A tryptophan on a helix, next to a phenylalanine and among many lysines and arginines, marked the binding site on the target, a DUF559 domain-containing protein from Oceanithermus. The binder was a helical miniprotein of 77 residues. All structures were modeled, and the effects on binding are estimates that no experiment has tested.

Target sequence: MPVPYRKDLVTLARKLRKNPTEPEKKLWFACLRRLKQLKGVKVYRQRPMLDYIVDFELRDAKIVVEIDGDSHYLEEASRTKDAQRDAALAEYGYKVVRFTNEQVMKEAEWVCEVIYRLITERLSV

Starting binder: EEEEREEERAEAEVEALIEEVPRRLERRPGQGYDSPFYTAAFNIGMELADAPDPREGLRLARKGARTLSSILRELDQ

The predicted pose of the binder on its target:
Amino acid sequence: MPVPYRKDLVTLARKLRKNPTEPEKKLWFACLRRLKQLKGVKVYRQRPMLDYIVDFELRDAKIVVEIDGDSHYLEEASRTKDAQRDAALAEYGYKVVRFTNEQVMKEAEWVCEVIYRLITERLSV
Amino acid sequence: EEEEREEERAEAEVEALIEEVPRRLERRPGQGYDSPFYTAAFNIGMELADAPDPREGLRLARKGARTLSSILRELDQ
């Protein structure tokens, strides 16, 4: 079943798609751009899903990849909201994986390996 | 059909050009992921990935290849 989303998020999503952050660019160049060719997985960016706009949707593998800023982890309310989002997306079969800006900028190869491994696990029969 | 083959060739050219951008920028001092060249390459790649049909995909790929070739020539100077 396709994931429903709030239609009023479309305009904001378009604005976010035009303004990529440095970590988003690095992760895309490091591995996400190759996923279609190497794994048959198309990557969608800044996609409305439910009440959220996710950084990257790997729809074929049902993975959401989020890159969170440093202030995200300093707020306890953010952890509760993350848990609610993860549970809501899990009802549609999606797994959310989160990385910090620092992990992407300094550990991009490890981030890519985690993503590749998750894709393999979810697409295997 | 020939349109799909043309799109596939054009997309492959764009992907090869995109792959060269970080290689060229890594050899230049002071170039980070905030560079407008990374942003331009990223936007071309994402726009092509979002193309709604093969005709628009071909148009975007050809436009993107021209822009990327210009970027790479500038980076080689």

At the start, the binder's Ile18, Tyr33, Tyr38, Phe42 and Met46 lay over the target's Trp28, Phe29 and their neighbors. This design was the first lead, and every change below was made to the binder.

## Trial 1

With glutamate 19 to glutamine and alanine 49 to tyrosine, the predicted grip on the target was looser than before. Glu19, in the first helix, had formed salt bridges with target Arg33 and Arg34, which neutral glutamine cannot do. No reliable pose emerged, so the new contacts were unknown.

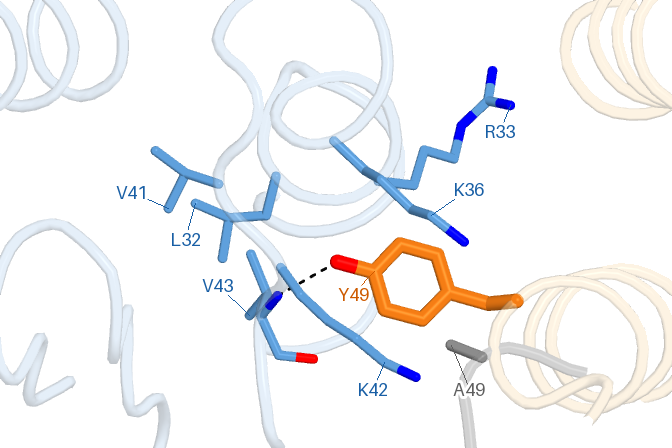
Alanine 49 to tyrosine near target Lys36, Lys42 and Val43, with the old side chain gray, the new one orange and target residues blue. Dashes in these pictures mark polar contacts in a single prediction; the text goes by what most predictions agree on, which may be fewer bonds.

## Trial 2

The mutant combined isoleucine 18 to tryptophan and proline 22 to methionine; modeled binding was greatly diminished. Both original residues had touched target Phe29, and Ile18 also met Trp28. Larger side chains may have crowded this patch, but the pose was too uncertain to tell.

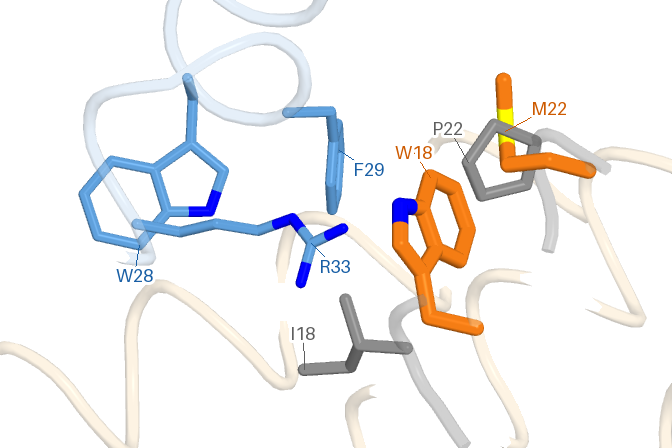
Isoleucine 18 to tryptophan and proline 22 to methionine near target Trp28, Phe29 and Arg33.

## Trial 3

Glutamate 47 to aspartate, aspartate 50 to glutamine and serine 69 to arginine were predicted to improve binding, and the variant became the current lead. In the second helix, Asp50 had only grazed the target, whereas the longer Gln50 lay against target Tyr44 and hydrogen-bonded to the Arg45 backbone. Positions 47 and 69 made no lasting contact, leaving Gln50 the likeliest, though unproven, cause.

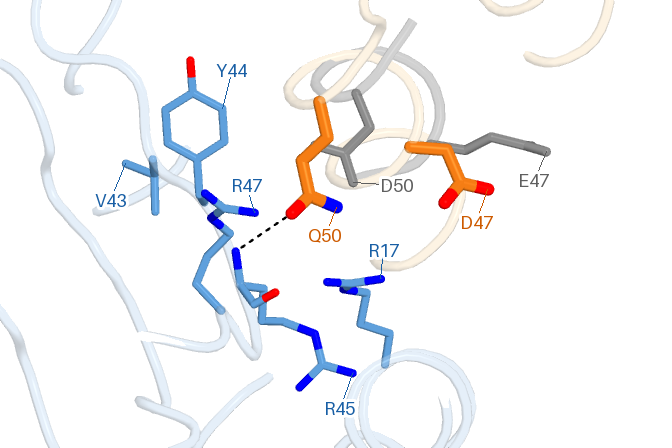
Aspartate 50 to glutamine and glutamate 47 to aspartate near target Tyr44 and Arg45.

## Trial 4

The variant with glutamine 31 to valine and alanine 49 to glutamate was predicted to bind more strongly, and took over as the current lead. Neither position had held a steady contact in the previous lead. Glu49 now rested on target Val43 and hydrogen-bonded to its backbone, suggesting that this strand welcomed a long polar side chain.

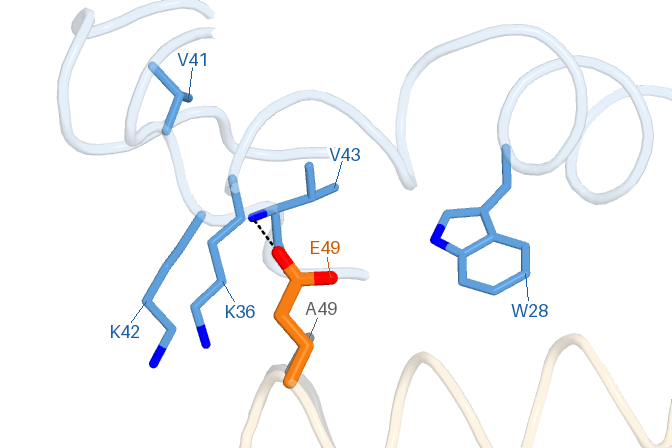
Alanine 49 to glutamate near target Lys42 and Val43.

## Trial 5

After asparagine 43 to serine and glutamate 49 to aspartate, the modeled grip loosened. Asp49 made a backbone hydrogen bond with target Lys42 but lost Val43, apparently being one carbon too short. Ser43 also gave up asparagine's faint contacts with target Arg17 and Pro20.

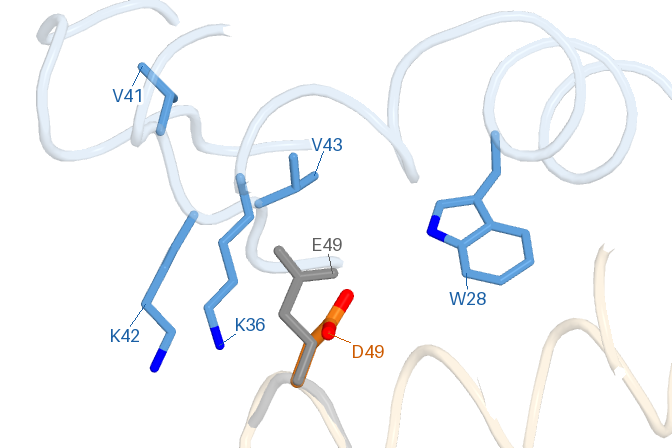
Glutamate 49 to aspartate near target Lys42 and Val43.

## Trial 6

This mutant carried aspartate 34 to tyrosine and glutamate 49 to leucine; predicted binding fell sharply. Tyr34 removed a like-charge pairing with target Glu22. However, Leu49, whose side chain cannot hydrogen-bond, left target Val43 for Lys36, and binder Gln50 lost its backbone bond. Those losses may have outweighed any relief.

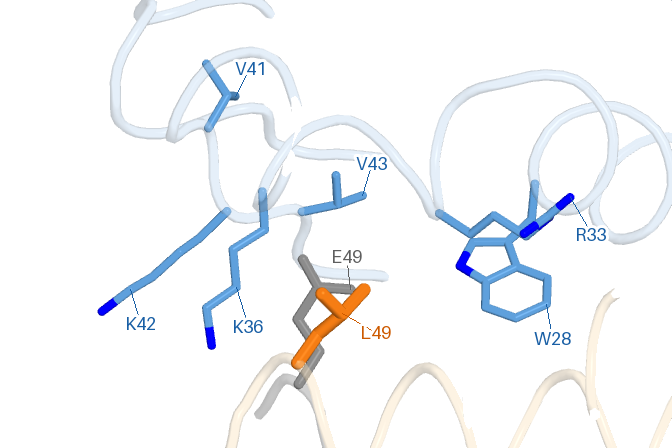
Glutamate 49 to leucine near target Lys36 and Val43.

## Trial 7

Glutamate 1 to serine, asparagine 43 to isoleucine, leucine 48 to valine and proline 52 to aspartate were expected to strengthen binding, and all were carried forward. Hydrophobic Ile43 settled against target Lys18 and Pro20. In the loop after the second helix, Asp52 gained a salt bridge with target Lys42 and a hydrogen bond to Tyr44. Binder Phe42 also reached target Glu24 and Phe56. Positions 1 and 48 stayed out of contact, so the gain plausibly came from 43, 52 or both.

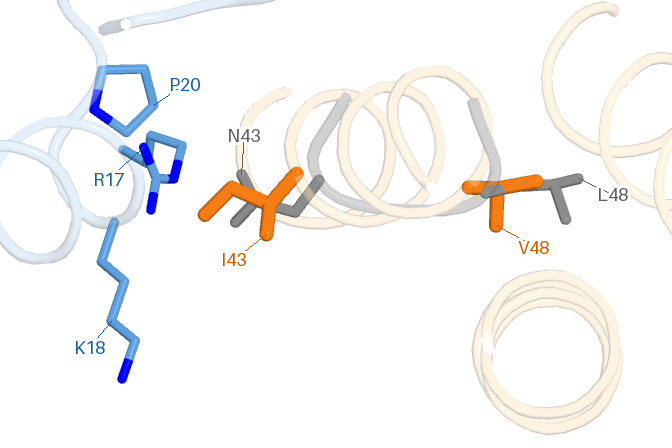
Asparagine 43 to isoleucine and leucine 48 to valine, with target Arg17, Lys18 and Pro20.

## Trial 8

The variant with glutamate 19 to aspartate, isoleucine 43 to methionine, methionine 46 to glycine and aspartate 52 to arginine was predicted to bind less strongly. Asp19 kept the bridge to target Arg33, but the pose shifted. Glycine surrendered Met46's packing across target Trp28, Val43, Tyr44 and Arg45, and Met43 lost target Pro20. Arg52 exchanged a salt bridge for likely repulsion from target Arg14.

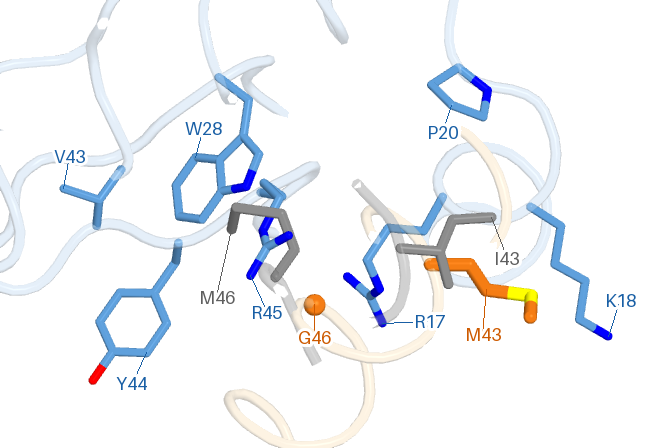
Methionine 46 to glycine and isoleucine 43 to methionine near target Pro20, Trp28 and Arg45.

## Trial 9

With glutamate 19 to aspartate, glutamine 50 to aspartate and aspartate 52 to arginine, the computed grip was looser than the current lead's. Asp19 again held target Arg33. Asp50 lost the backbone bond to target Arg45, and Arg52 let go of Lys42 and Tyr44, reinforcing the inference that these polar contacts mattered.

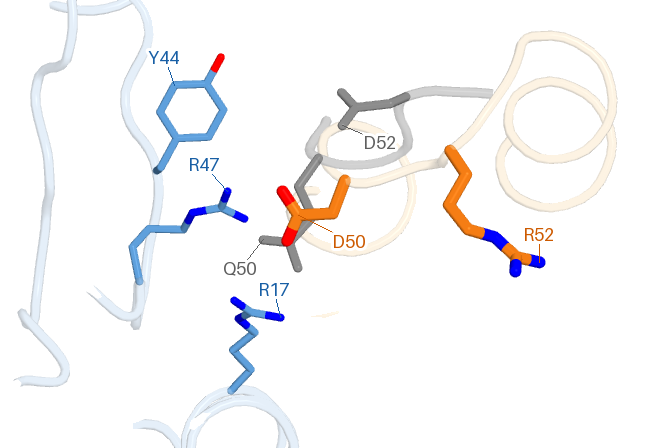
Glutamine 50 to aspartate and aspartate 52 to arginine, with the old binder laid onto the new pose near target Arg17, Tyr44 and Arg47.

## Trial 10

The mutant paired threonine 39 to serine with alanine 51 to tyrosine; expected binding was diminished. Ser39 kept the hydrogen bond to target Lys25 but, lacking threonine's methyl group, no longer touched Pro20. Tyr51 lost alanine's backbone bond with target Lys42. Either could have caused the accompanying shift in pose.

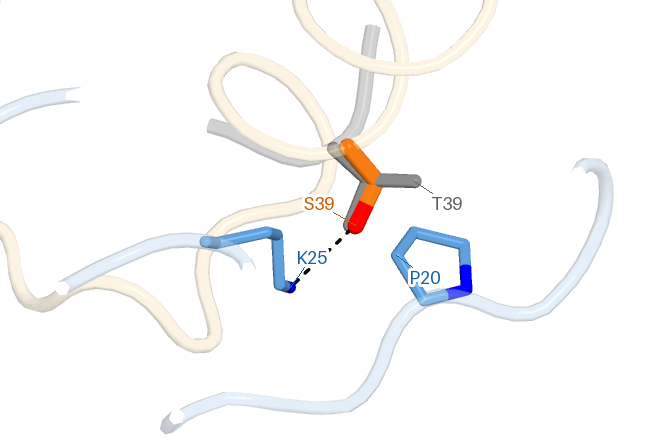
Threonine 39 to serine near target Pro20 and Lys25.

## Trial 11

Glutamate 11 to isoleucine and methionine 46 to glutamate were predicted to impair binding severely. Ile11 dropped a salt bridge with target Lys36. Glu46 gained bridges with target Arg17 and Arg45 but abandoned Trp28, Val43 and Tyr44. Charge pairing seemed a poor substitute for methionine's hydrophobic packing, although the two changes were not separated.

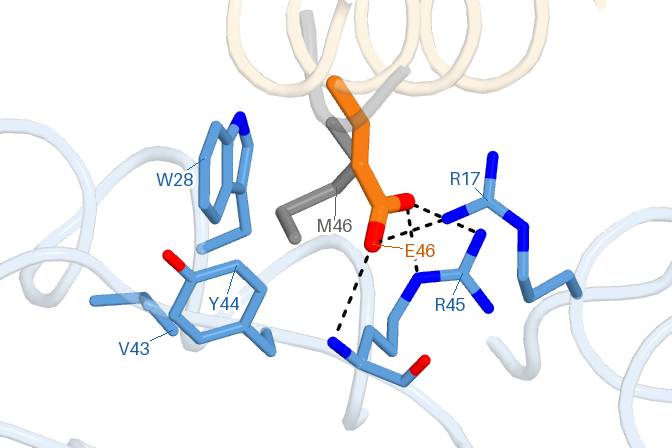
Methionine 46 to glutamate near target Arg17, Trp28 and Arg45.

## Trial 12

The variant with glutamate 19 to phenylalanine, proline 22 to aspartate and glutamine 50 to phenylalanine was expected to bind less strongly. Asp22 still touched target Phe29, placing a charge against its ring. The new phenylalanines lay near target arginines but could replace neither Glu19's salt bridge nor Gln50's hydrogen bond.

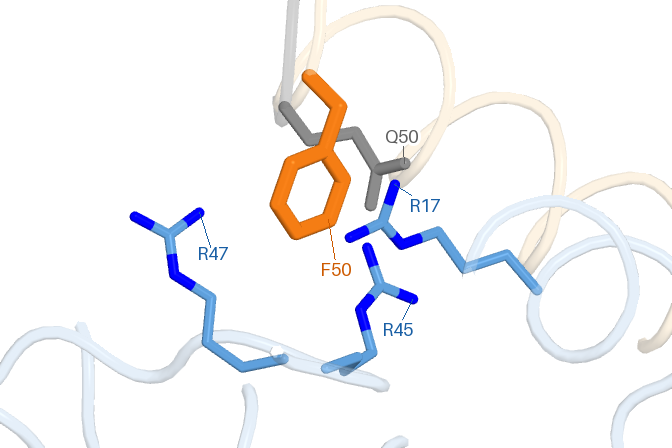
Glutamine 50 to phenylalanine, with the old binder laid onto the new pose near target Arg17, Arg45 and Arg47.

## Trial 13

After glutamate 19 to phenylalanine, glutamate 49 to alanine, aspartate 52 to proline and arginine 59 to alanine, the predicted grip was far looser. Position 59 made no steady contact either way. The other changes removed acidic partners of target Arg33, Val43 and Lys42, a likely heavy cost on so basic a surface.

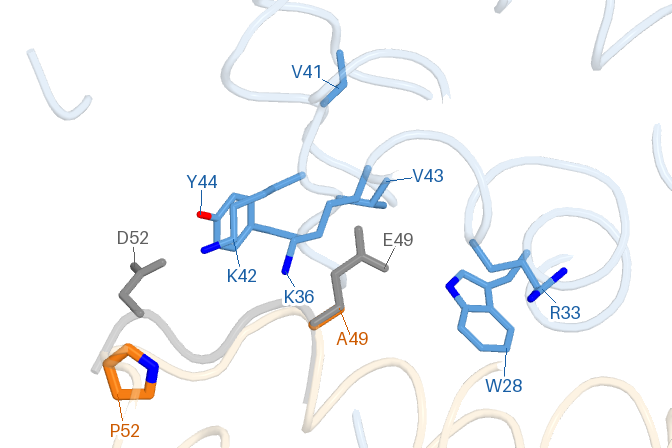
Glutamate 49 to alanine and aspartate 52 to proline near target Lys42, Val43 and Tyr44.

## Trial 14

This mutant had glutamate 15 to leucine and tyrosine 38 to arginine; modeled binding declined. Position 15 stayed out of contact. Arg38 still touched target Phe29, but binder Tyr33 lost its hold on target Lys25 and Phe29. The ring of Tyr38 may have helped seat that loop.

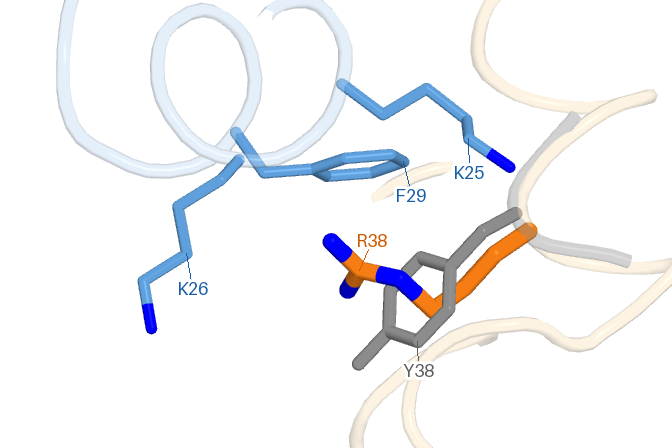
Tyrosine 38 to arginine near target Lys25, Lys26 and Phe29.

## Trial 15

Glutamate 15 to asparagine and proline 22 to alanine were predicted to improve binding, and this variant became the current lead. Ala22 touched target Phe29 as proline had, and Asn15 made no steady contact, so the contacts did not explain the gain. Alanine may simply have suited the helix better.

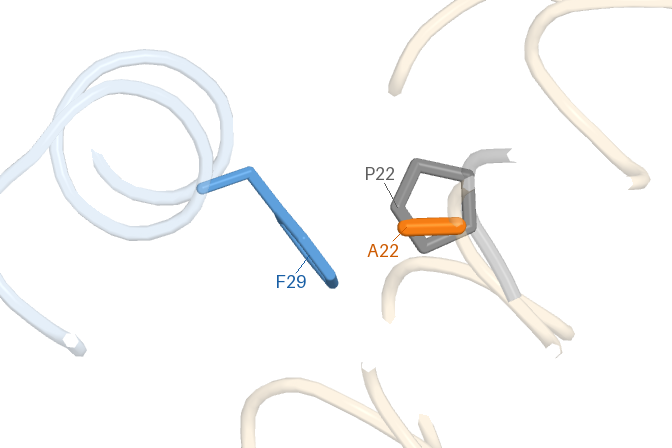
Proline 22 to alanine beside target Phe29.

## Trial 16

The variant with tyrosine 38 to leucine and glycine 45 to tyrosine was expected to bind much less strongly. Leu38 touched target Trp28 and Phe29, while Tyr45 reached Trp28 and Arg33. Yet binder Tyr33, Asp34 and Ala41 each lost a contact. Bulk at position 45 or the missing ring at 38 may have disturbed the fit.

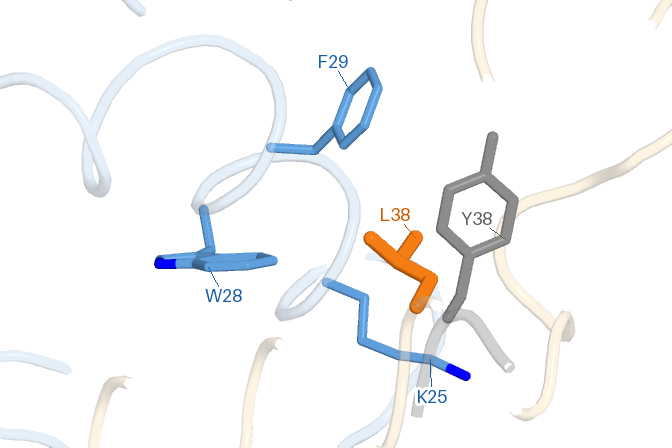
Tyrosine 38 to leucine near target Lys25, Trp28 and Phe29.

## Trial 17

With glutamate 11 to tryptophan, tyrosine 33 to asparagine and glutamate 49 to isoleucine, the computed grip was much looser. Asn33 kept its backbone bond with target Lys25 but lost tyrosine's packing on Glu22, Lys25, Lys26 and Phe29. Trp11 forfeited the bridge to target Lys36, and Ile49 added hydrophobic contacts but lost the hydrogen bond to target Val43. Any of these could have contributed.

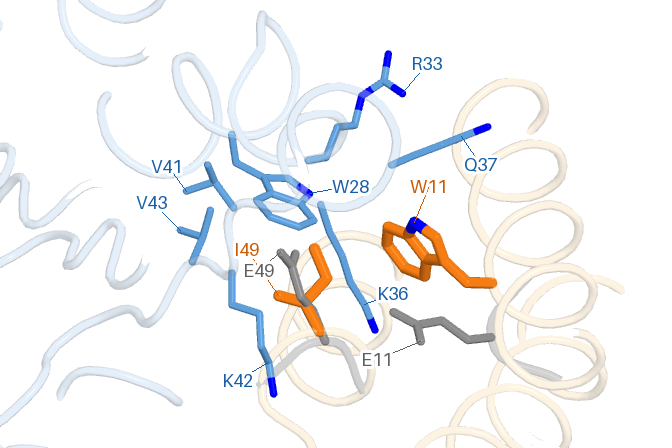
Glutamate 49 to isoleucine and glutamate 11 to tryptophan near target Trp28, Lys36 and Val43.

## Trial 18

The mutant combined alanine 22 to leucine and isoleucine 43 to arginine; predicted binding was diminished. Leu22 still met target Phe29, but nearby binder Ile18 lost target Trp28. Arg43 left target Pro20 and kept only Lys18, whose positive charge probably suited it poorly.

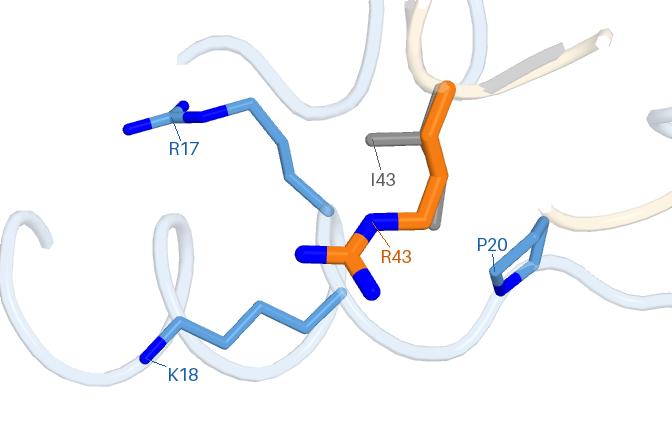
Isoleucine 43 to arginine near target Arg17, Lys18 and Pro20.

## What the target wanted

The best design came from trial 15 and included the changes from trials 3, 4 and 7. Its modeled interface was confident, and it was predicted to bind far better than the start.

Final binder: SEEEREEERAEAEVNALIEEVARRLERRPGVGYDSPFYTAAFIIGMDVEQADDPREGLRLARKGARTLRSILRELDQ

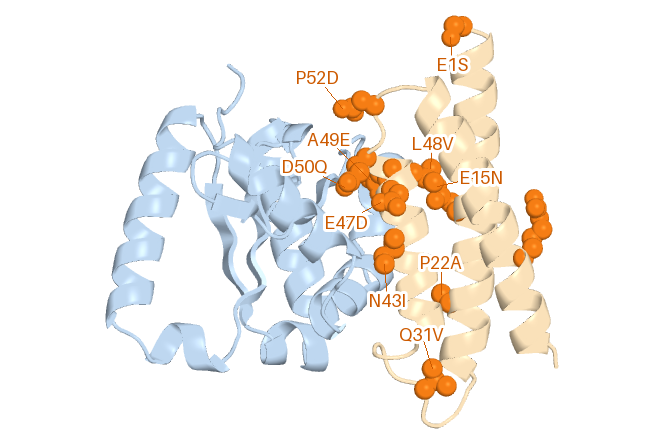
The final complex, with the target pale blue, the binder pale orange and side chains that differ from the start as orange spheres.

The predictions favored a hydrophobic center over target Trp28, Phe29 and Pro20. On the binder, this meant aromatic rings at 33, 38 and the never-varied 42, methionine at 46, isoleucine at 18 and 43, threonine at 39 and a small residue at 22.

Around that center, they favored acidic binder residues at 11, 19 and 52, facing target Lys36, Arg33 and Lys42, with Glu49 and Gln50 long enough to hydrogen-bond to the target's strand backbone.

Since changes always came in groups, these preferences remained inferences. The predictions argued against added bulk at 18, 22 or 45, charge or glycine at 46, arginine at 38, 43 or 52, and shorter or hydrophobic side chains at 49 and 50.